User: The target is the UPF0235 protein Avin_03050.

Target sequence: MSWYRWDGEDLILACHLQPKASKDEFAGLHGERLKIRLTAPPVEGKANAHLLAFLAGVFGVPKSQVSLESGESNRQKRVRIRRPRQLPALPGLAPRPDA

Starting antibody Fv: VH: QLQLQESGPGLVKPSETLTLTCTVSGGSIKSIFAYWVWIRQPPGKGLEWIGHIGAAGSTEYNPSLKSRVTVSVDTSKNQFSLKLNSVAATDTALYYCARFPRKGLDWNKHIWGQGTLVTVSS VL: QSALTQPASVSGSPGQSITISCTGTSSDVRYFNYLSWYQQHPGKAPELMIYKVSKRLSGVSDRFSGSKSGNTASLTISGLQAEDEADYYCSSYTEGNQLVFGGGTKLTVL

This is the structural model for those sequences.
């Protein structure tokens, strides 16, 4: 199972979150999840908001196009990015195949 | 302005390891929006993608070379490298390093080095 | 590995139009929206000409155009000139974010 999939024009990410890091960064794969380090404290509301803002910036979309689908109180998160405008050079991340 | 320069040996003996380095100047290798790419061209033949490295352990290799190839980054030196094990005469080629922008924004930053010829000979 | 098939050579006279084909498998076609064309003059590194099938890089003559139909992409050069004599490569992604080049086409201007 891949750490990401396309759902129509939306990108679905399986993430493993590490708060209280020295910087916001992608830290490779942990199993079938993308490991993400964040500077946010390990307070779930603040860490979640920070995660969504970080991903919005990376994928070039407003925060309103990034939503947490599961894992509100869990380090294992599922995030939806609606219609991403750009893709980072992450492990195996391919553009959406078109018809 | 961003520039890439290959360096390494011009002659390598069969069964040895080829190591090439690409030095990046005029910009940072740390971008999460670029692939750092190795491509080769045997004399009189076409282009062959060897592999590339992106962010967060993002490596991909040509399946025909995967068992022998490693691409790596040294951010402290702003360099990326190719290691090709157990070379044979068929590995004789002009080797290019390149920066391929990740999707959509910087197609004018699709930059190649000038290439370095590597000959595999006894 | 997936292959992109190009004719080994094409030729034309000055002023004519020529077309270079690039044919992939059914799996390659799914990524043809990211197909690029490179021009390589002798002794030089390849230069990107066309990206995303049909978009010309800034400074590339509008004599160069790209298109696709089915599993074939095409580079068309109109008003052929002597300096167009070069090798031409198509390139695209495959599944798994691997890069593939076509075998190349030598264009001769007669």
């Amino acid at each position: 199972m891949s750490w990401y999939r396309w759902d129509g024009e939306d990108l679905i990410l399986a993430c493993h979150l590490q708060p209280k890091a020295s910087k916001d960064e992608f830290a490779g794969l942990h199993g079938e999840r993308l490991k993400i380090r964040l500077t946010a404290p390990p307070v779930e509301g603040k860490a979640n908001a920070h995660l969504l803002a970080f991903l919005a910036g990376v994928f070039g979309v407003p925060k309103s196009q990034v939503s947490l689908e599961s894992g509100e109180s869990n380090r294992q998160k599922r995030v939806r990015i609606r219609r991403p405008r750009q893709l980072p050079a992450l492990p195996g991340l391919a553009p959406r195949p078109d018809a | 302005q961003l520039q890439l320069q290959e360096s390494g040996p011009g002659l390598v003996k069969p069964s040895e390891t080829l190591t090439l380095t690409c030095t990046v100047s005029g910009g940072s290798i740390k971008s999460i929006f670029a692939y750092w790419v190795w491509i080769r061209q045997p004399p009189g033949k076409g282009l062959e993608w060897i592999g590339h490295i992106g962010a967060a352990g993002s490596t991909e290799y040509n399946p025909s070379l995967k068992s022998r190839v490693t691409v790596s980054v040294d951010t402290s030196k702003n360099q990326f490298s190719l290691k090709l094990n157990s070379v044979a005469a068929t590995d004789t080629a002009l080797y290019y390093c390149a920066r391929f922008p990740r999707k959509g924004l910087d197609w004018n930053k699709h930059i190649w080095g000038q290439g370095t010829l590597v000959t595999v000979s006894s | 590995q997936s292959a992109l098939t190009q004719p080994a050579s094409v030729s034309g006279s000055p002023g004519q139009s020529i077309t270079i084909s690039c044919t992939g498998t059914s799996s390659d076609v799914r990524y043809f929206n990211y197909l690029s064309w490179y021009q390589q003059h002798p002794g030089k590194a390849p230069e990107l000409m066309i990206y995303k099938v049909s978009k010309r890089l800034s400074g590339v003559s509008d004599r160069f155009s790209g298109s696709k139909s089915g599993n074939t992409a095409s580079l068309t050069i109109s008003g052929l000139q002597a300096e167009d004599e070069a090798d031409y490569y198509c390139s695209s992604y495959t599944e798994g974010n691997q890069l593939v080049f076509g075998g190349g086409t030598k264009l001769t201007v007669l």

Every structure and effect here is a computed prediction, with no confirmation by experiment.

The first round pairs VH Ala55Val with VL Asn33Tyr, numbering sequentially along each chain. What happens?

Reply: The predicted effect is strongly negative. VH Ala55 starts with a backbone hydrogen bond to target Ala89, and VL Asn33 hydrogen-bonds to target Asp98. The variant cannot be placed reliably on the target. Branched valine may crowd the backbone pairing, but either swap could be responsible.

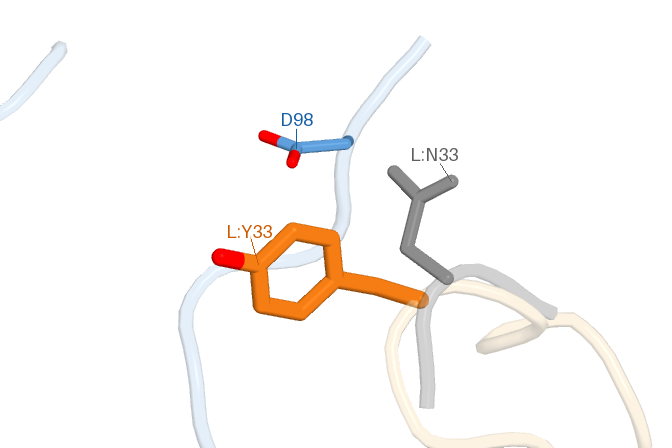
VL Asn33Tyr is overlaid on the earlier pose near target Asp98, with the old side chain gray, the new one orange and the target blue. Only one of the repeated predictions is pictured each time, with dashes for its possible hydrogen bonds; the text goes by what most predictions agree on, which may be fewer bonds.

User: What about VH Arg102Tyr?

Reply: Predicted binding is about the same, so the starting design stays. This CDR-H3 arginine lies against target Leu87, Pro88, Ala89 and Pro95 and hydrogen-bonds to the Leu93 backbone. Tyrosine keeps only the Leu87 and Pro95 contacts. Elsewhere, VL Tyr31 gains contact with target Pro95, while VL Tyr34 loses its bond to the target Arg96 backbone. Aromatic packing may offset the losses.

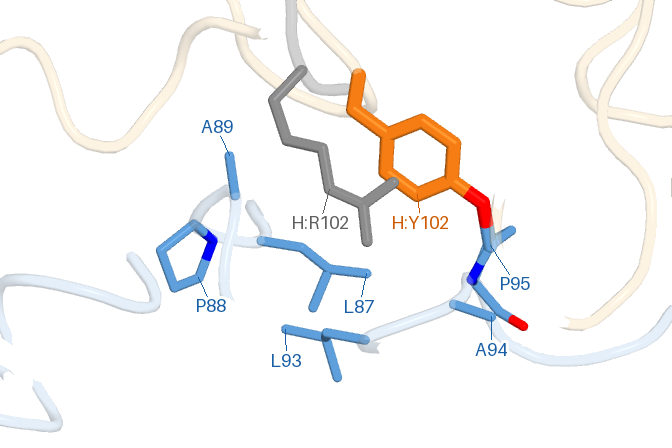
VH Arg102Tyr is shown with target Leu87 to Ala89 and Leu93 to Pro95.

User: And VH Tyr35Ala?

Reply: This is predicted to weaken binding greatly. The CDR-H1 tyrosine rests against target Ala89, and with alanine no dependable binding arrangement emerges. Removing the ring probably leaves that target loop poorly supported.

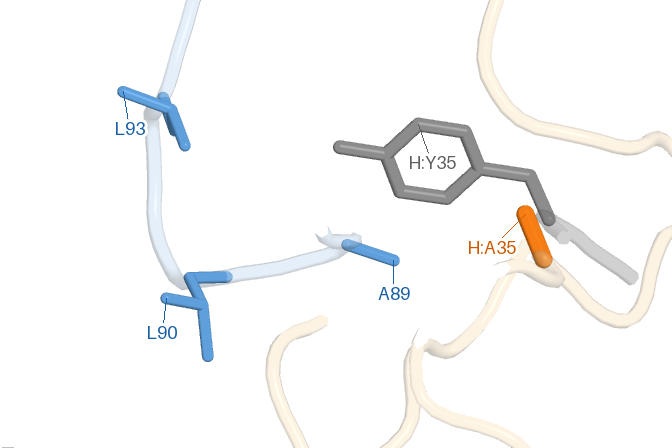
VH Tyr35Ala appears beside target Ala89, Leu90 and Leu93.

User: How does VH Ala55Met fare?

Reply: It is predicted to bind far worse. Alanine's backbone bond to target Ala89 brings the chains close, perhaps too close for a long side chain. The variant's placement is uncertain, so crowding remains an inference.

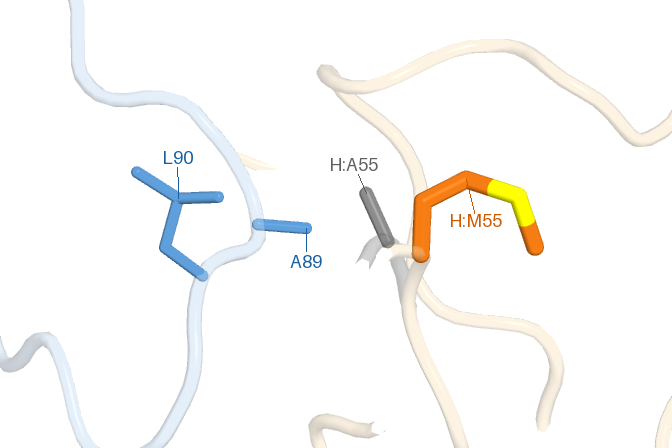
VH Ala55Met is drawn with target Ala89 and Leu90.

User: What does VH Glu60Thr do?

Reply: The predicted effect is neutral, and the swap is not kept. The CDR-H2 glutamate only grazes target Gly92, and threonine makes no consistent contact. The negative charge seems to matter little here.

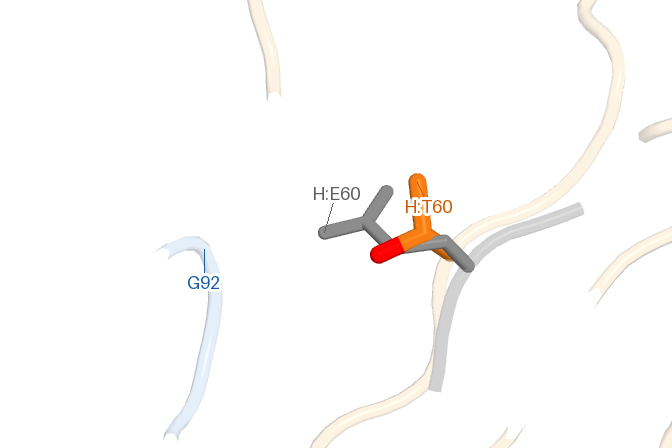
VH Glu60Thr is shown near target Gly92.

User: What comes of VH Ala56Tyr?

Reply: Binding is predicted to weaken sharply. This CDR-H2 alanine sits against target Phe26, whereas the tyrosine variant finds no reliable fit. Aromatic rings often pack well together, but a space that suits a methyl group may not hold a ring.

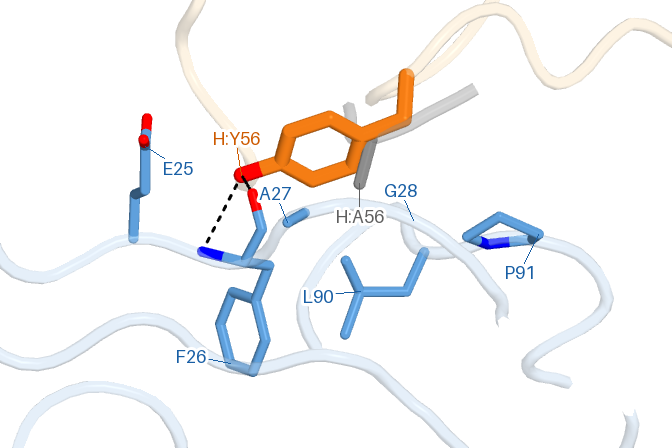
VH Ala56Tyr appears with target Glu25 to Gly28, Leu90 and Pro91.

User: How about VH Trp107Phe?

Reply: The predicted effect is positive, making this the best design so far. Neither ring holds a consistent target contact from this CDR-H3 position, but VL Arg30 now meets target Pro97. The smaller ring may help indirectly by letting the antibody's loops settle differently.

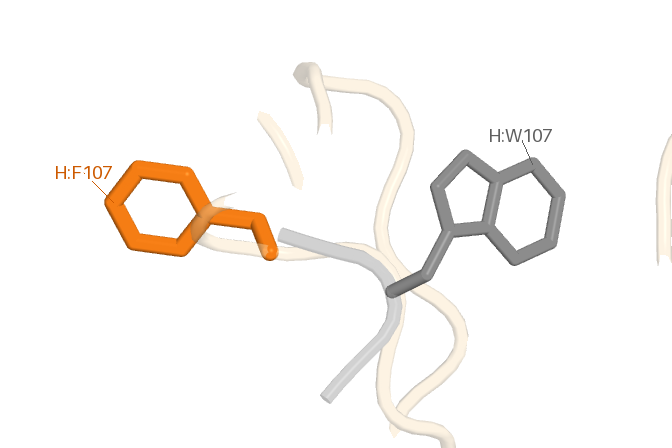
VH Trp107Phe is shown with the old binder overlaid on the new pose and no target residue near enough to draw.

User: With VH Phe107 carried forward, what does VH Ala55Leu give?

Reply: It is predicted to bind much worse. The backbone bond to target Ala89 disappears, and leucine makes no lasting contact in return. Its bulk plausibly holds the backbones apart.

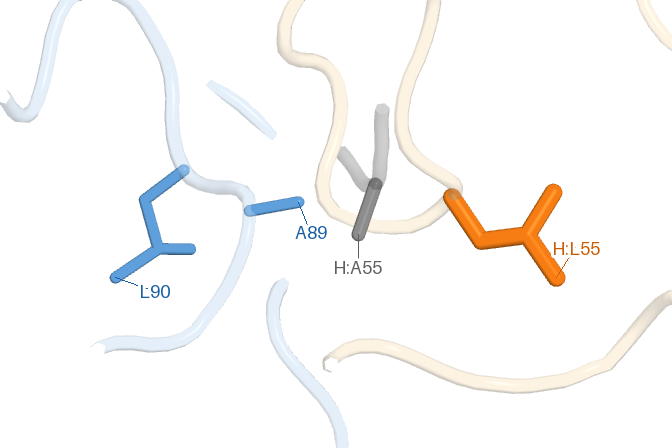
VH Ala55Leu is drawn beside target Ala89 and Leu90.

User: What if VH Arg102Lys and VL Tyr31Phe come together?

Reply: The pair has a large negative predicted effect. In the best design so far, VH Arg102 contacts target Leu87 and Ala89 and bonds to the Leu93 backbone, while VL Tyr31 lies against target Pro97. The variant has no trustworthy placement. Lysine keeps the charge but alters reach and hydrogen bonding, and phenylalanine lacks the hydroxyl; this round cannot separate their effects.

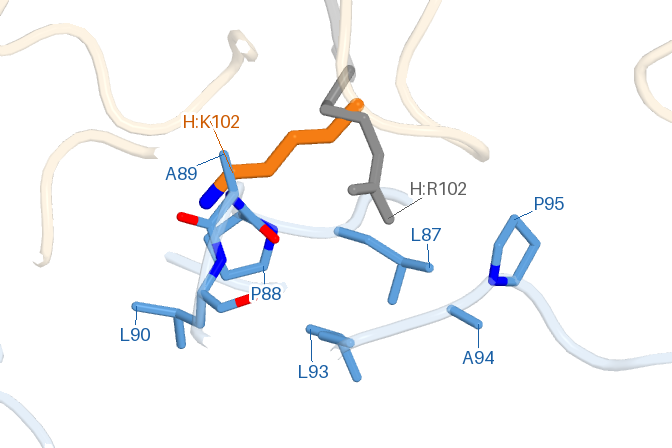
VH Arg102Lys is overlaid on the earlier pose, with target Leu87 to Leu90 and Leu93 to Pro95.

User: And VH Ala34Ile with VH Arg102Phe?

Reply: Together they are predicted to weaken binding severely. Beforehand, VH Ala34 just brushes target Ala89, and VH Arg102 engages target Leu87, Ala89 and Leu93. Afterward, the complex is too uncertain to read. The earlier tolerance of tyrosine at VH 102 casts some suspicion on isoleucine's bulk, but neither swap is isolated.

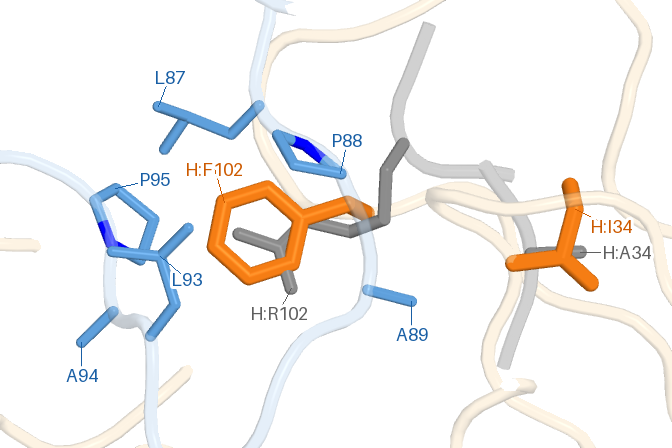
VH Ala34Ile and Arg102Phe are overlaid on the earlier pose near target Leu87 to Ala89 and Leu93 to Pro95.

User: What follows from VL Asn33Lys plus VL Tyr34Ser?

Reply: This variant is predicted to bind far worse. In CDR-L1, Asn33 by now only skims target Asp98, while Tyr34 rests on target Pro95 and bonds to the Arg96 backbone. No convincing arrangement survives the swaps. Aromatic rings suit proline's flat surface, so losing tyrosine is a plausible cause, though lysine may contribute.

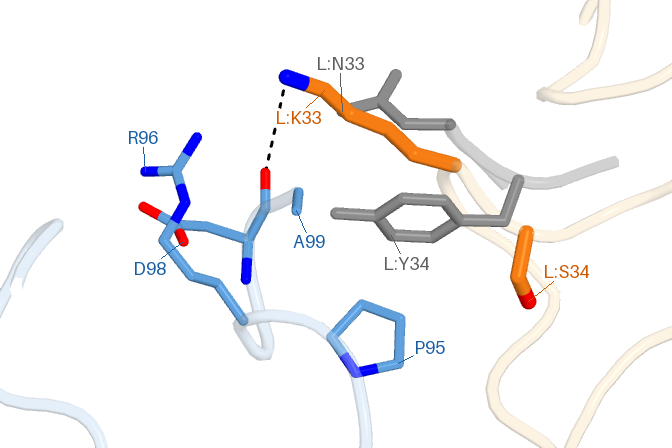
VL Asn33Lys and Tyr34Ser appear with target Pro95, Arg96, Asp98 and Ala99.

User: How do VH Ala56Gly and VL Asn97Tyr do?

Reply: Predicted binding is essentially unchanged, and neither is kept. Glycine trades alanine's packing against target Phe26 for glancing contact with Phe26 to Gly28. In CDR-L3, asparagine lies along target Gly92 to Ala94, whereas tyrosine meets Ala94 and Pro95. VH Ser58 also loses contact with target Leu90. The gains and losses may cancel.

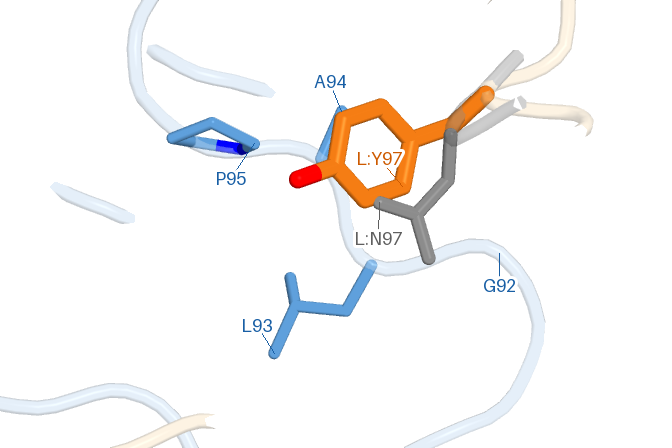
VL Asn97Tyr is shown with target Gly92 to Pro95.

User: What does VH Ala55Met do now that VH Phe107 is present?

Reply: The predicted effect is negative. Methionine makes only faint contact with target Ala89, and alanine's backbone bond is gone, again suggesting too little room.

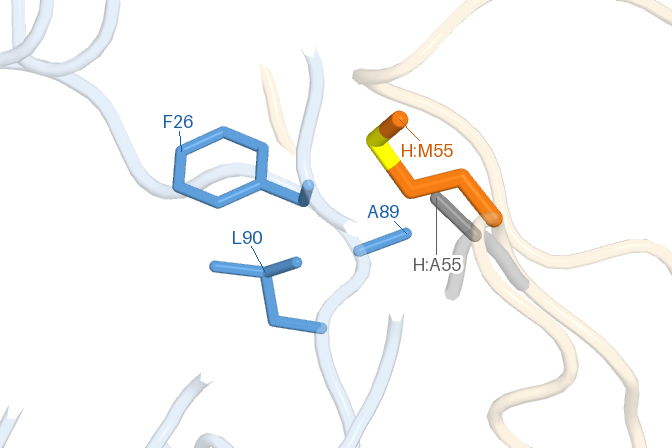
VH Ala55Met is drawn with target Phe26, Ala89 and Leu90.

User: What about VH Lys30Asn with VH Ser58Gly?

Reply: They are predicted to strengthen binding, and both join the best design so far. Neither residue at VH 30 consistently reaches the target. VH Ser58 bonds to the target Ala89 backbone and contacts Leu90 and Pro91, while glycine merely brushes Pro91. These contacts do not explain the gain. Glycine's flexibility or the removal of lysine's charge might help, but neither can be credited alone.

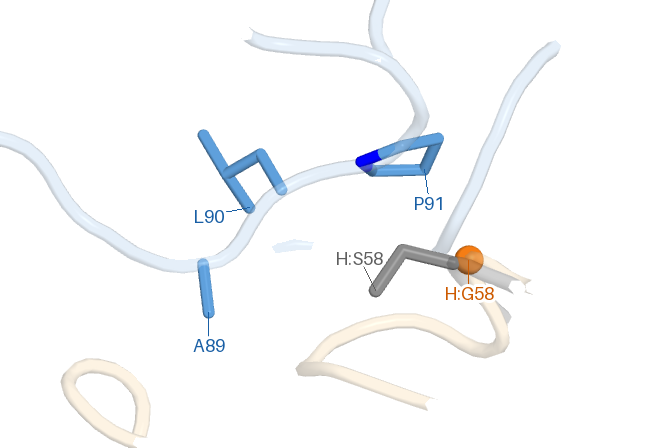
VH Ser58Gly appears beside target Ala89, Leu90 and Pro91.

User: On that design, how does VH Tyr35Leu fare?

Reply: It is predicted to bind worse, so tyrosine stays. Leucine still meets target Ala89, but VH Arg102 loses its packing against target Leu87 and Pro88. The ring may organize its surroundings in a way that a shorter hydrophobic side chain cannot.

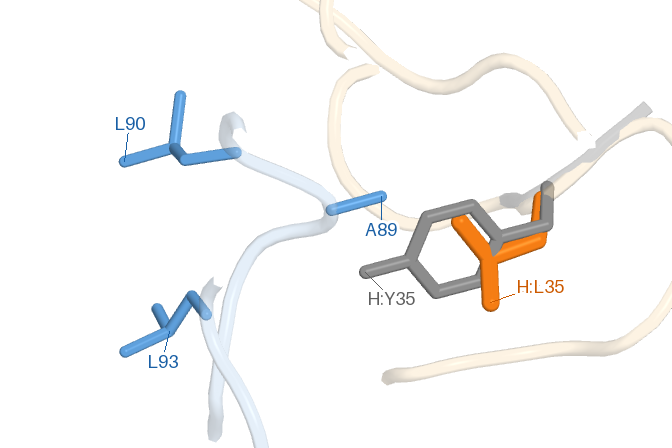
VH Tyr35Leu is shown with target Ala89, Leu90 and Leu93.

User: And VH Pro101Asp?

Reply: The predicted effect is positive, and the swap is kept. Neither residue holds a contact with the target, but VH Tyr35 gains a hydrogen bond to the target Leu90 backbone, and VH Leu105 settles against target Gln86 and Leu87. In exchange, VH Ile32 and Arg102 lose target Pro88, and VH Phe33 loses target Val58. Replacing rigid proline may let CDR-H3 take a more favorable shape.

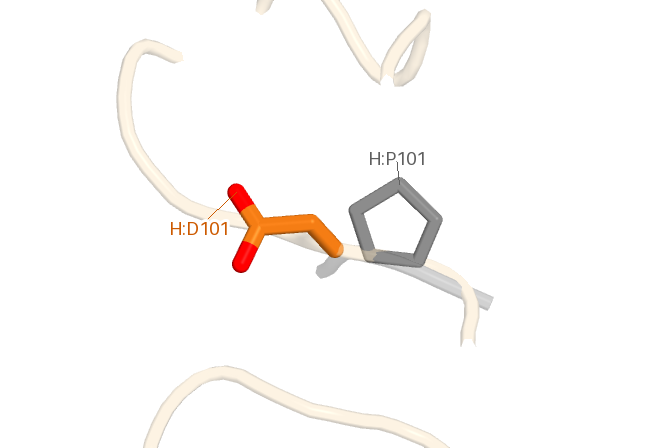
VH Pro101Asp is shown with no target residue close enough to draw.

User: Which design is best overall?

Reply: The one carrying VH Lys30Asn, Ser58Gly, Pro101Asp and Trp107Phe, with VL unchanged. It is predicted to bind far better than the start, and its interface is modelled with confidence.

Final design: VH: QLQLQESGPGLVKPSETLTLTCTVSGGSINSIFAYWVWIRQPPGKGLEWIGHIGAAGGTEYNPSLKSRVTVSVDTSKNQFSLKLNSVAATDTALYYCARFDRKGLDFNKHIWGQGTLVTVSS VL: QSALTQPASVSGSPGQSITISCTGTSSDVRYFNYLSWYQQHPGKAPELMIYKVSKRLSGVSDRFSGSKSGNTASLTISGLQAEDEADYYCSSYTEGNQLVFGGGTKLTVL

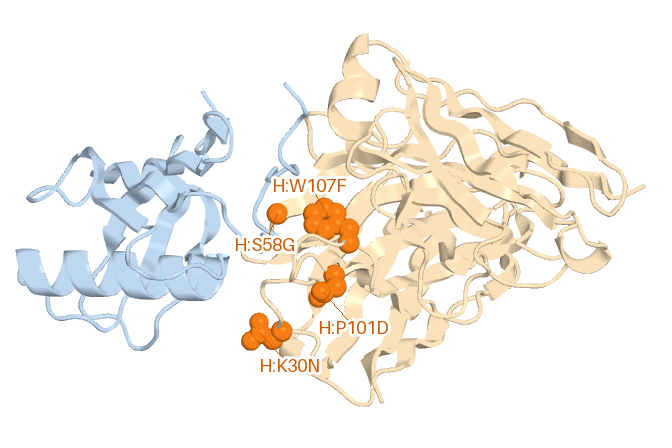
The final complex shows the target in pale blue, the binder in pale orange and the side chains that differ from the start as orange spheres.

User: What does this target want from a binder?

Reply: The predictions favor a close fit along the target loop from Arg85 to Asp98, built on packing and hydrogen bonds to its backbone. VH Ile32 and Ala55 pair their backbones with target Ala89. VH Tyr35 rests on that alanine and bonds to target Leu90, while VH Phe33, Arg102 and Leu105 gather around target Leu87. Outside the loop, VH Ala56 meets target Phe26, and VH Ile32 meets target Val58.

Aromatic rings cover the prolines farther along: VH Phe107, VL Tyr34 and VL Tyr93 contact target Pro95, and VL Tyr31 joins VL Arg30 at target Pro97. VL Asn97 lines target Gly92 to Ala94.

The predictions favor alanine at VH 55, a small residue at VH 56 and tyrosine at VH 35, with arginine or, in the starting design, tyrosine at VH 102. They disfavor bulk at VH 55 or 56 and loss of the ring at VH 35. Changes at VH 34 and VL 31, 33 and 34 also look risky, though that evidence comes only from paired swaps. The single swaps predicted to strengthen binding both replace CDR-H3 residues that lack a consistent target contact, which suggests preserving the central contacts while adjusting the loop that supports them.